A protein surface that mixes greasy side chains, exposed backbone and scattered charges asks several things of a binder at once. The binder has to cover the nonpolar patches, replace the water it strips from polar groups, and accommodate the charges nearby. The site on phosphopantetheine adenylyltransferase from Chloroflexota posed this problem to a helical minibinder of 64 residues. All structures and outcomes described here were model predictions, and experiments might tell a different story.

Target sequence: MIRALYPGTFDPMHNGHIDIAQRAASIFDELVIGVYDAPPKKLLFNTEERVALVRQALAHLPNCSIVSFTGLTVECARSIDAGVIVRGLRNVADFEFEYQIGLANRKMAPEIELCCLVSSTEYIYLSSTIVKEVAGLDGDISAWVHPLIAQAMAARIAENRAGGPSANLPAQKGVTKTRGKLTHHG

Starting binder: SILDKFKDPQKKEIFLRVLRATVKEFEELFADDDLSDDEAARKYDRISQQFIVAIKMGIYIISQ

Predicted complex (target, then binder):
């Protein structure tokens, strides 16, 4: 029984991420997607939204579950009893950078191994940043993301345009929601 | 053999699973009659890179 952790921000999850998740789910007995809860940058979707979109995009993987986490990836891996952390590579050249990070992780958590999976070549230039830039210019992103994610992005971009400059903040309903609410999945 | 050098049984199993998955991908590629030459070449390149990554990972585990 080997459980793997695939960590990321996933804002949004794109077809390159799904490709890696499918490969990891076929190799390991269980796959847990770790959605990073409180990244330091402004994002298109909040943590709950990203978790929901990831769950929808990976619904075809029966051995896949999703958590959100803060702090170090190795601490998340320990909390869920994951023996391996999965990273995606565009090509072999990316391996050295990931292994330098793996050396630090090994010192902190020697029982947890790094697994690097090489993505399909059609996705090597794909990034969430590029997906967001093209969608923000009303470009067609249907080849790059799950259909439900494309729909969610179009709706969010339309909301942001309608609200003007302040629409770049997380969406709010008529009553102001409590800000900074964090959800830990342990 | 090189397999005798693994100290941690779980890390050995992780390595073997990745390696077996890579070999299976080669077998599926060579059995796929519907691929164009360009599609086959791109898939072969990715799988070959994955094989190199798997071997590097195994060497790294052994050197612990």
């Amino acid at each position: 029984m080997i459980r793997a952790l695939y960590p990321g921000t996933f804002d949004p999850m794109h077809n390159g991420h799904i490709d890696i998740a499918q490969r990891a789910a076929s190799i390991f007995d269980e796959l847990v997607i770790g959605v990073y809860d409180a990244p330091p940058k402004k994002l298109l979707f909040n943590t709950e939204e990203r978790v929901a979109l990831v769950r929808q995009a990976l619904a075809h993987l029966p051995n896949c579950s999703i958590v959100s986490f803060t702090g170090l990836t190795v601490e998340c891996a320990r909390s869920i009893d994951a023996g391996v952390i999965v990273r995606g590579l565009r090509n072999v050249a990316d391996f050295e950078f990931e292994y330098q990070i793996g050396l630090a992780n090994r010192k902190m958590a020697p029982e947890i191994e790094l697994c690097c999976l090489v993505s399909s070549t059609e996705y090597i230039y794909l990034s969430s940043t590029i997906v967001k830039e093209v969608a923000g210019l009303d470009g067609d992103i249907s080849a790059w993301v799950h259909p439900l994610i494309a729909q969610a992005m179009a709706a969010r971009i339309a909301e942001n345009r309608a609200g003007g400059p302040s629409a770049n903040l997380p969406a709010q309903k008529g009553v102001t929601k409590t800000r900074g609410k964090l959800t830990h999945h342990g | 053999s090189i397999l005798d050098k693994f100290k941690d049984p779980q890390k050995k199993e992780i390595f073997l699973r990745v390696l077996r998955a890579t070999v299976k991908e080669f077998e599926e590629l060579f059995a796929d009659d519907d691929l164009s030459d360009d599609e086959a070449a791109r898939k072969y390149d990715r799988i070959s890179q994955q094989f190199i990554v798997a071997i590097k990972m195994g060497i790294y585990i052994i050197s612990q």

In the starting model, the binder's first helix placed I14 against the target's I2, F28 and V84, while its K11, R17 and E25 formed salt bridges with target E113, D29 and R23, respectively. On the second helix, Q50 hydrogen-bonded to the backbone of a target strand, and V53 rested against target L89, V92, F95 and C116. Each variant was made from the best design so far and compared with it.

Q64F, at the binder's C-terminus, brought a large predicted loss. The glutamine had only grazed target R106 and E113, yet with phenylalanine there the binder could not be placed reliably. An aromatic ring may have suited those charged neighbours poorly, but such faint contacts did not explain the size of the loss.

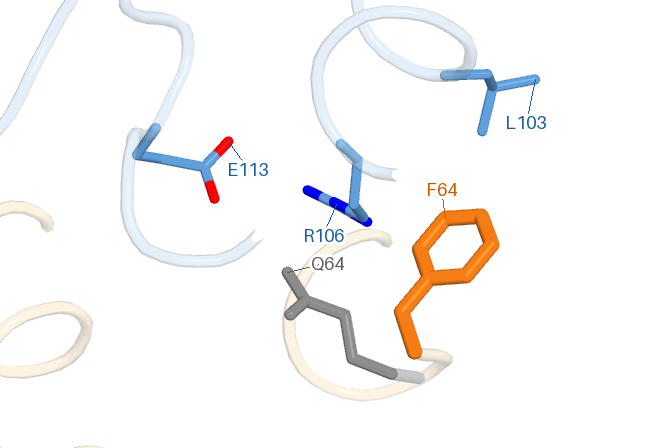
Q64F is overlaid on the earlier pose near target L103, R106 and E113, with the old side chain gray, the new one orange and target residues blue. Here and below, any dashes link polar atoms that lie close in one sampled model; the description keeps to bonds found in a majority of the models.

E25A ranked higher and became the best design so far. This first-helix swap removed the salt bridge to target R23, and alanine made no lasting contact. R23 instead formed a hydrogen bond with binder Q50, while binder R46 let go of target V118. The new partnership may have compensated, showing how a swap can act through residues other than the one changed.

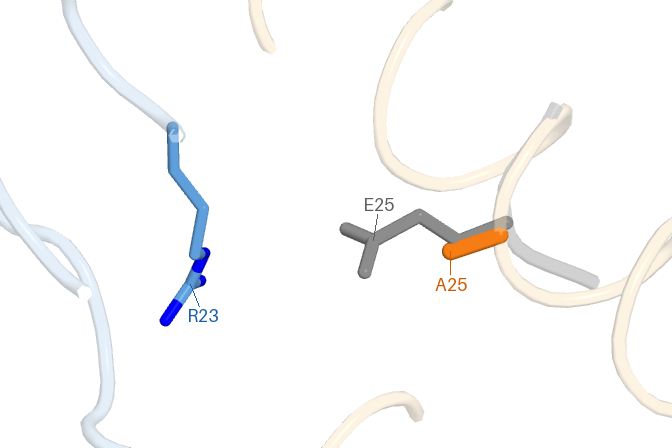
E25A is shown beside target R23.

With A21L, computed binding went down sharply. Both side chains lay against target I27 from the first helix, so the added bulk reached no new partner. Meanwhile, binder Q50 lost its bond to target R23, and binder K11 and Q49 lost their packing against target E113 and V118, respectively. Leucine probably needed more room than this spot offered and nudged the binder out of position.

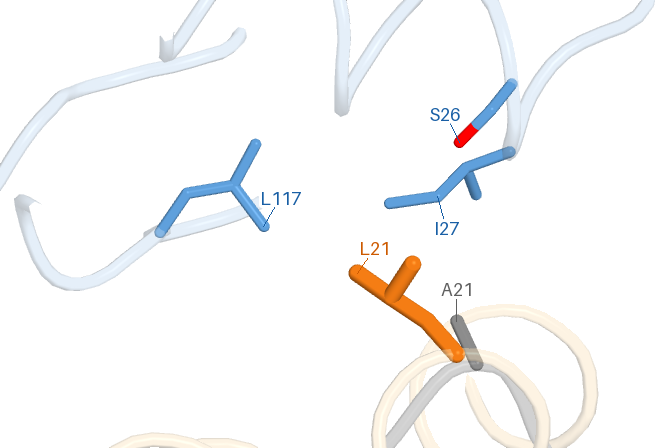
A21L appears with target S26, I27 and L117.

K56F gave a predicted gain and was carried forward with E25A. The lysine, on the second helix, had leaned on target F95 and by this stage also paired with target E96. Phenylalanine gave up the salt bridge and kept the F95 contact, while binder M57 lost its own contact with F95. An aromatic ring was plausibly a better companion for F95 than a flexible, charged chain.

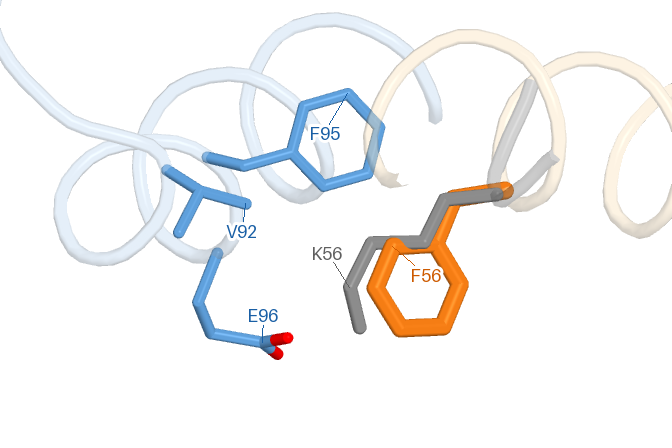
K56F is shown among target V92, F95 and E96.

The variant K11I+R17V+M57R+Q64M ranked far lower, and no dependable binding arrangement emerged. It removed the first helix's salt bridges to target E113 and D29, put a charge where methionine had touched target C115, and removed a hydrogen bond that binder Q64 now made to E113. Any of these could have hurt, and the combination could not separate them.

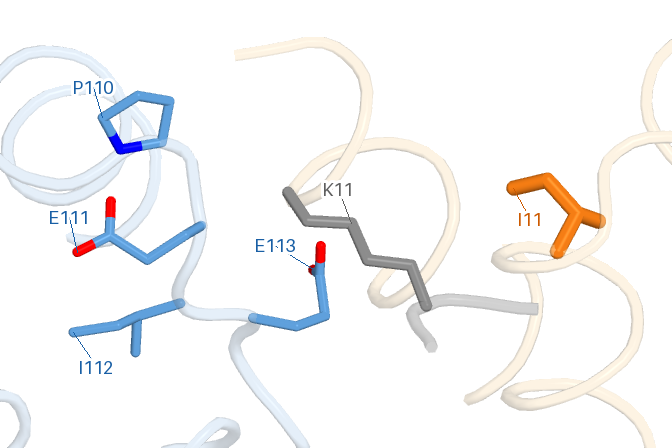
K11I, from the combined variant, is overlaid on the earlier pose near target P110, E111 and E113.

E13L+V18Y+V53W+Y60F produced a large predicted loss. On the first helix, L13 still touched target I2, and Y18 reached the target strand from C115 to L117, where valine had made little contact. On the second, W53 left target L89 and V92 and spread toward E98, Y99 and L114, while F60 traded target F95 and Y99 for R106. Binder I14 also lost target F28. The larger side chains may have shifted the whole binder, though no single swap could be blamed. New contacts, even hydrogen bonds to the backbone, did not guarantee a better fit.

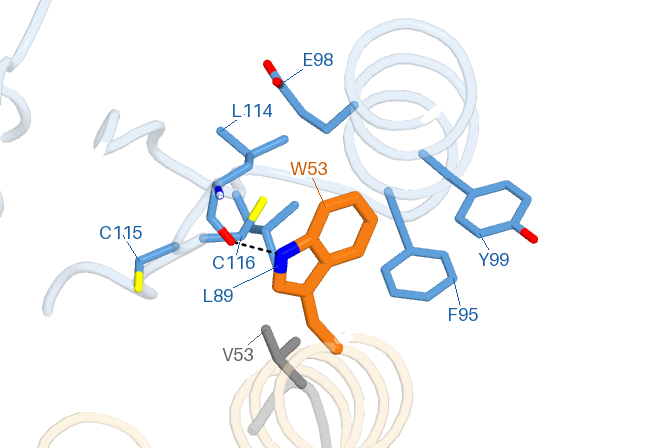
V53W, from the combined variant, is shown with target L89, F95, Y99, L114 and C116.

Q50M sent computed binding far down. From the middle of the second helix, glutamine had hydrogen-bonded to target R23 and to the backbone of C116 and V118, while resting against L117 and V118. Methionine merely brushed R23. A glutamine amide can both donate and accept hydrogen bonds, which suits an exposed strand edge, and a nonpolar chain of similar size apparently could not stand in for it.

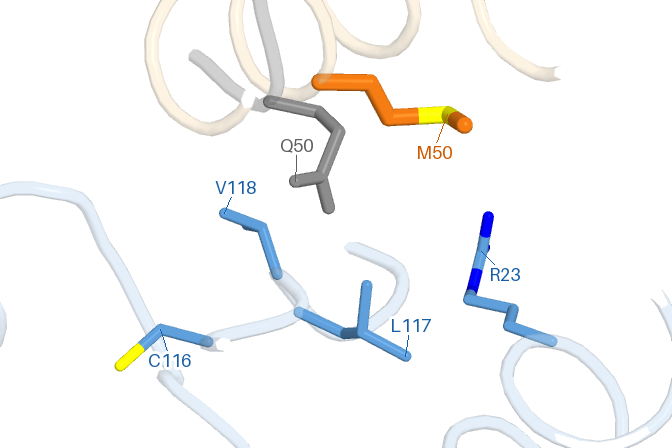
Q50M appears beside target R23, C116, L117 and V118.

R46K left the ranking essentially unchanged and was not adopted. Arginine, on the second helix, had bonded to the backbone of target R90 and S119 and touched T121 and I124. Lysine kept only the R90 and T121 contacts, suggesting that the others contributed little.

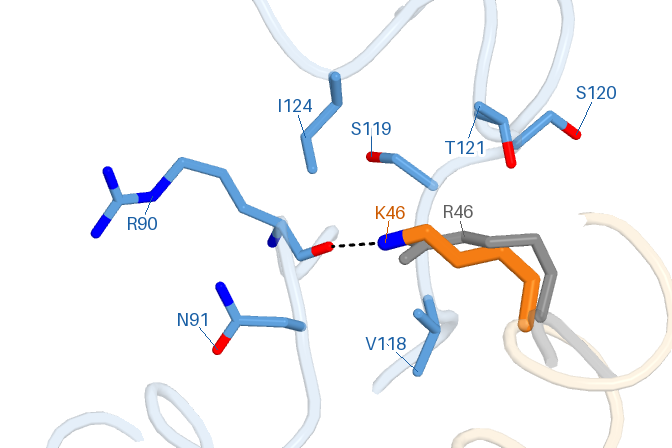
R46K is shown with target R90, S119, T121 and I124.

A large predicted loss followed K11N. Lysine had bonded to the backbone of target P110, lain along E111 and E113, and formed a salt bridge with E113. The shorter, neutral asparagine scarcely reached E113, and binder Q64 lost its bond to that residue too. Length and positive charge both seemed useful beside this acidic patch, although this swap removed them together.

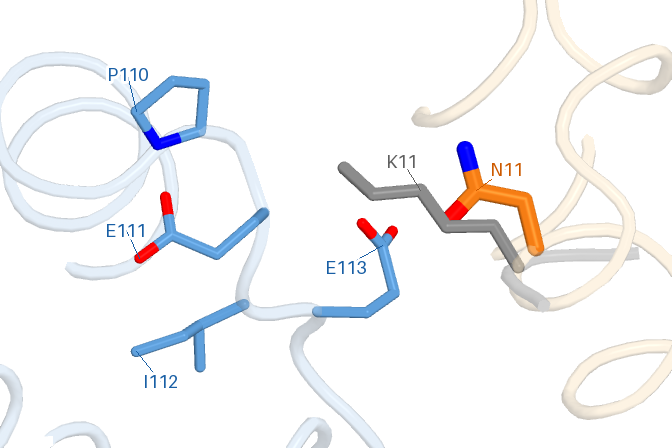
K11N appears next to target P110, E111, I112 and E113.

R46E ranked lower. Glutamate exchanged arginine's backbone bonds to target R90 and S119 for hydrogen bonds to T121. Elsewhere, binder Q50 lost its bond to target R23, and binder K11 came away from target E111. The reversed charge may have disturbed the surrounding polar network by more than the new bonds repaid.

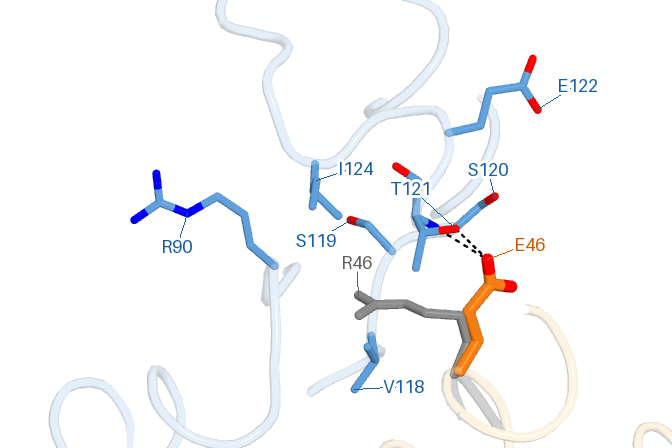
R46E is shown with target R90, S119, S120, T121 and E122.

With R46T, computed binding held about level, and arginine stayed in the design. Threonine touched only target S120 and made neither of arginine's backbone bonds. Read alongside the lysine and glutamate variants, this suggested that the position needed neither length nor positive charge, but was less tolerant of an acid.

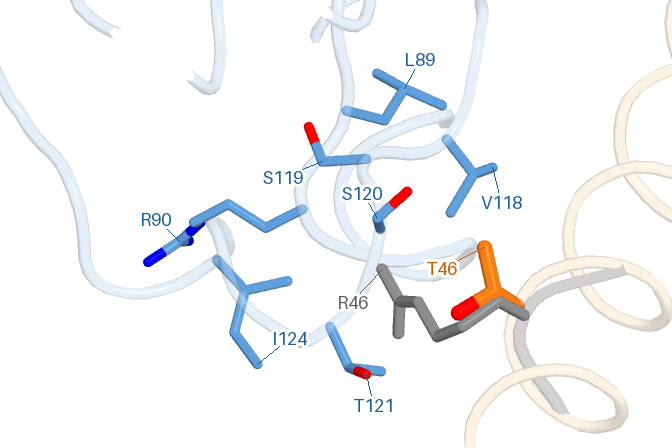
R46T appears with target R90, S119, S120 and T121.

I14L ranked far below the best design so far. Isoleucine had nestled among target I2, F28 and V84, whereas the leucine variant had no trustworthy placement. The two side chains are the same size and similarly nonpolar, but they branch at different carbons. This patch therefore seemed to select for shape as well as greasiness.

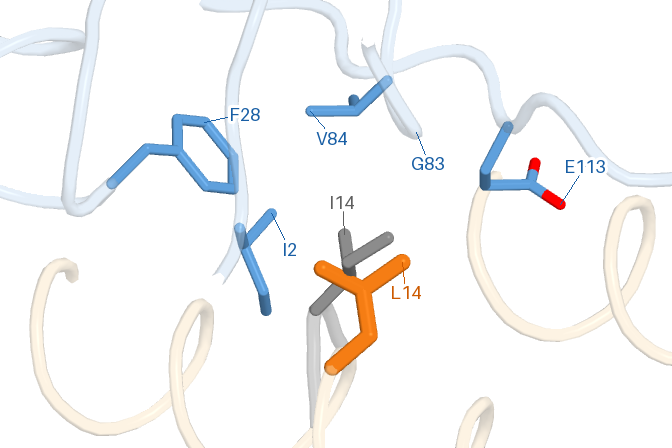
I14L is overlaid on the earlier pose among target I2, F28 and V84.

For A40V+R46K+Q49K+I52G, all on the second helix, the predicted loss was large and the binder's position became uncertain. A40 had made no regular contact, and R46K alone had been neutral. Binder Q49, however, had bonded to the backbone of target V92 and touched N91 and V118, and binder I52 had also covered V92. Losing those contacts, or loosening the helix with glycine, was a reasonable explanation, but neither was tested alone.

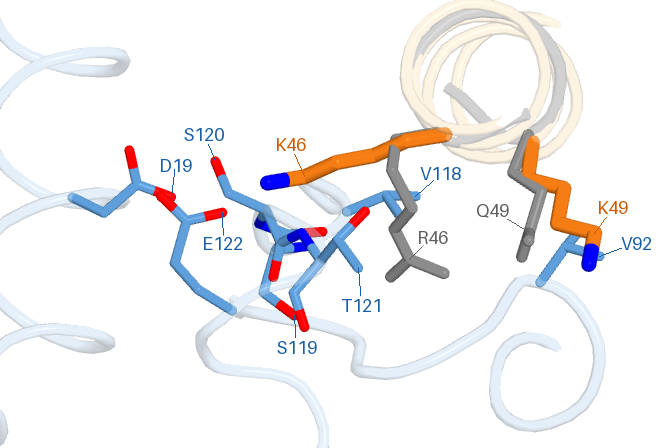
R46K and Q49K are overlaid on the earlier pose near target V92, V118, S119 and T121.

Computed binding dropped steeply with R17I, and the complex could not be modelled with confidence. Arginine had lain against target I2 and I27, bonded to the I27 backbone and paired with D29. Isoleucine could offer nonpolar surface but none of the polar interactions, so the long side chain with its charged tip probably helped to locate the first helix.

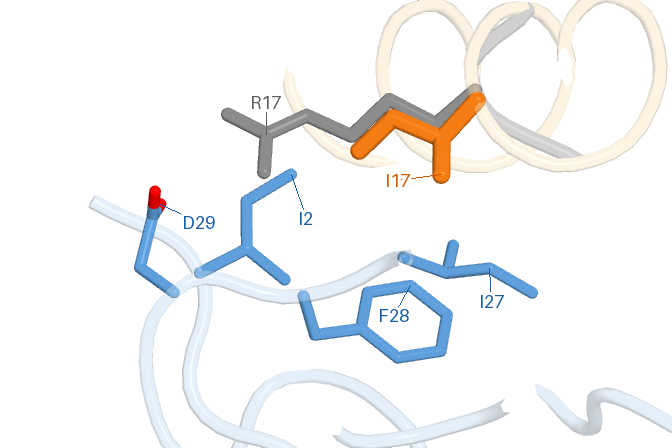
R17I is overlaid on the earlier pose beside target I2, I27, F28 and D29.

Y60P ranked far lower. Tyrosine had rested against target F95 and Y99, and with proline no convincing pose was found. Besides removing the aromatic ring, proline lacks the backbone NH that a helix uses for hydrogen bonding, so it may have distorted the end of the second helix.

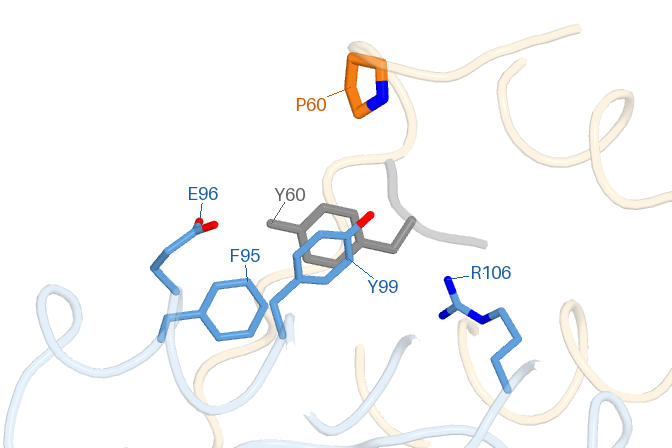
Y60P is overlaid on the earlier pose near target F95, Y99 and R106.

L19A+A25E+D45E+Y60H delivered a predicted gain and became the best design so far. Binder positions 19 and 45 made no persistent target contact before or after, and histidine kept tyrosine's contacts with target F95 and Y99. A25E undid the earlier swap and restored the salt bridge to target R23. Binder R46 moved back toward R23, despite their like charges, and regained its bond to the target's V118 backbone. No single swap could take the credit. Since gains had accompanied both removing and restoring E25, its value may have depended on the rest of the sequence.

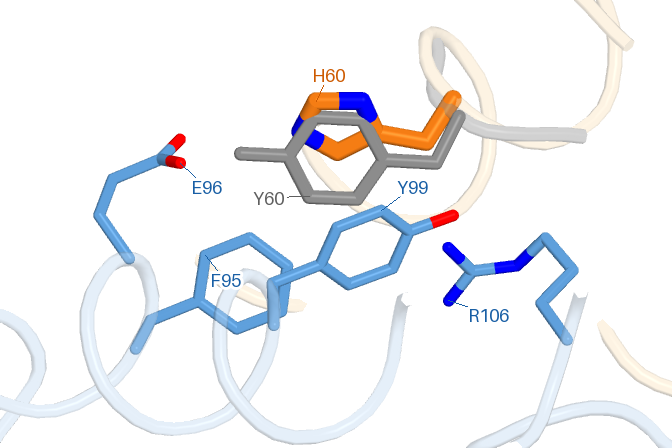
Y60H, from the combined variant, is shown with target F95, E96, Y99 and R106.

R42H made no appreciable difference to computed binding and was not kept. Arginine and histidine each only skimmed target T121, consistent with a second-helix position at the fringe of the interface.

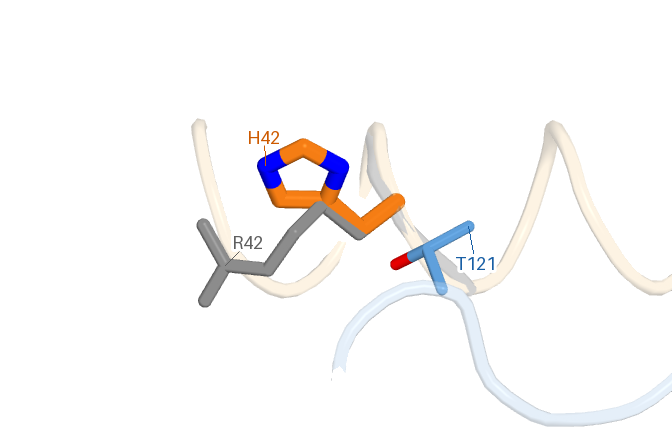
R42H appears beside target T121.

The best design overall differed from the start by L19A+D45E+K56F+Y60H. It ranked far higher than the starting binder, and its interface was predicted with confidence.

Final binder: SILDKFKDPQKKEIFLRVARATVKEFEELFADDDLSDDEAARKYERISQQFIVAIFMGIHIISQ

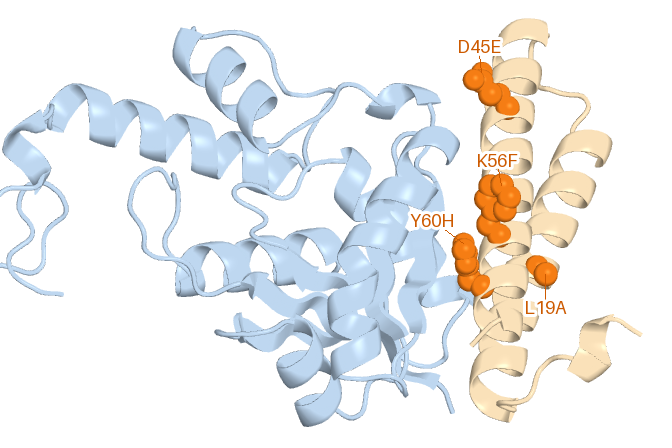
The final complex is shown with the target pale blue, the binder pale orange and the side chains that differ from the start as orange spheres.

For this target, the predictions favored a first helix with isoleucine at position 14 to fit the target's I2, F28 and V84, flanked by long, positive side chains: K11 for target E113 and R17 for target D29. They also favored a small residue at position 21, against target I27. On the second helix, they favored glutamine at 50 to bond with the target's C116 and V118 backbone, and phenylalanine at 56 against target F95, with tyrosine or histidine at 60 reaching F95 and Y99. Binder Q49, I52 and V53 covered the area around target V92, although none was changed alone.

There was more freedom at binder positions 25, 42 and 46, apart from glutamate at 46. The changes to avoid, by these predictions, were added bulk at 21, altered branching at 14, phenylalanine at the C-terminus, proline in the second helix, and removal of the polar groups at 11, 17 and 50 that met the target's acids and exposed backbone.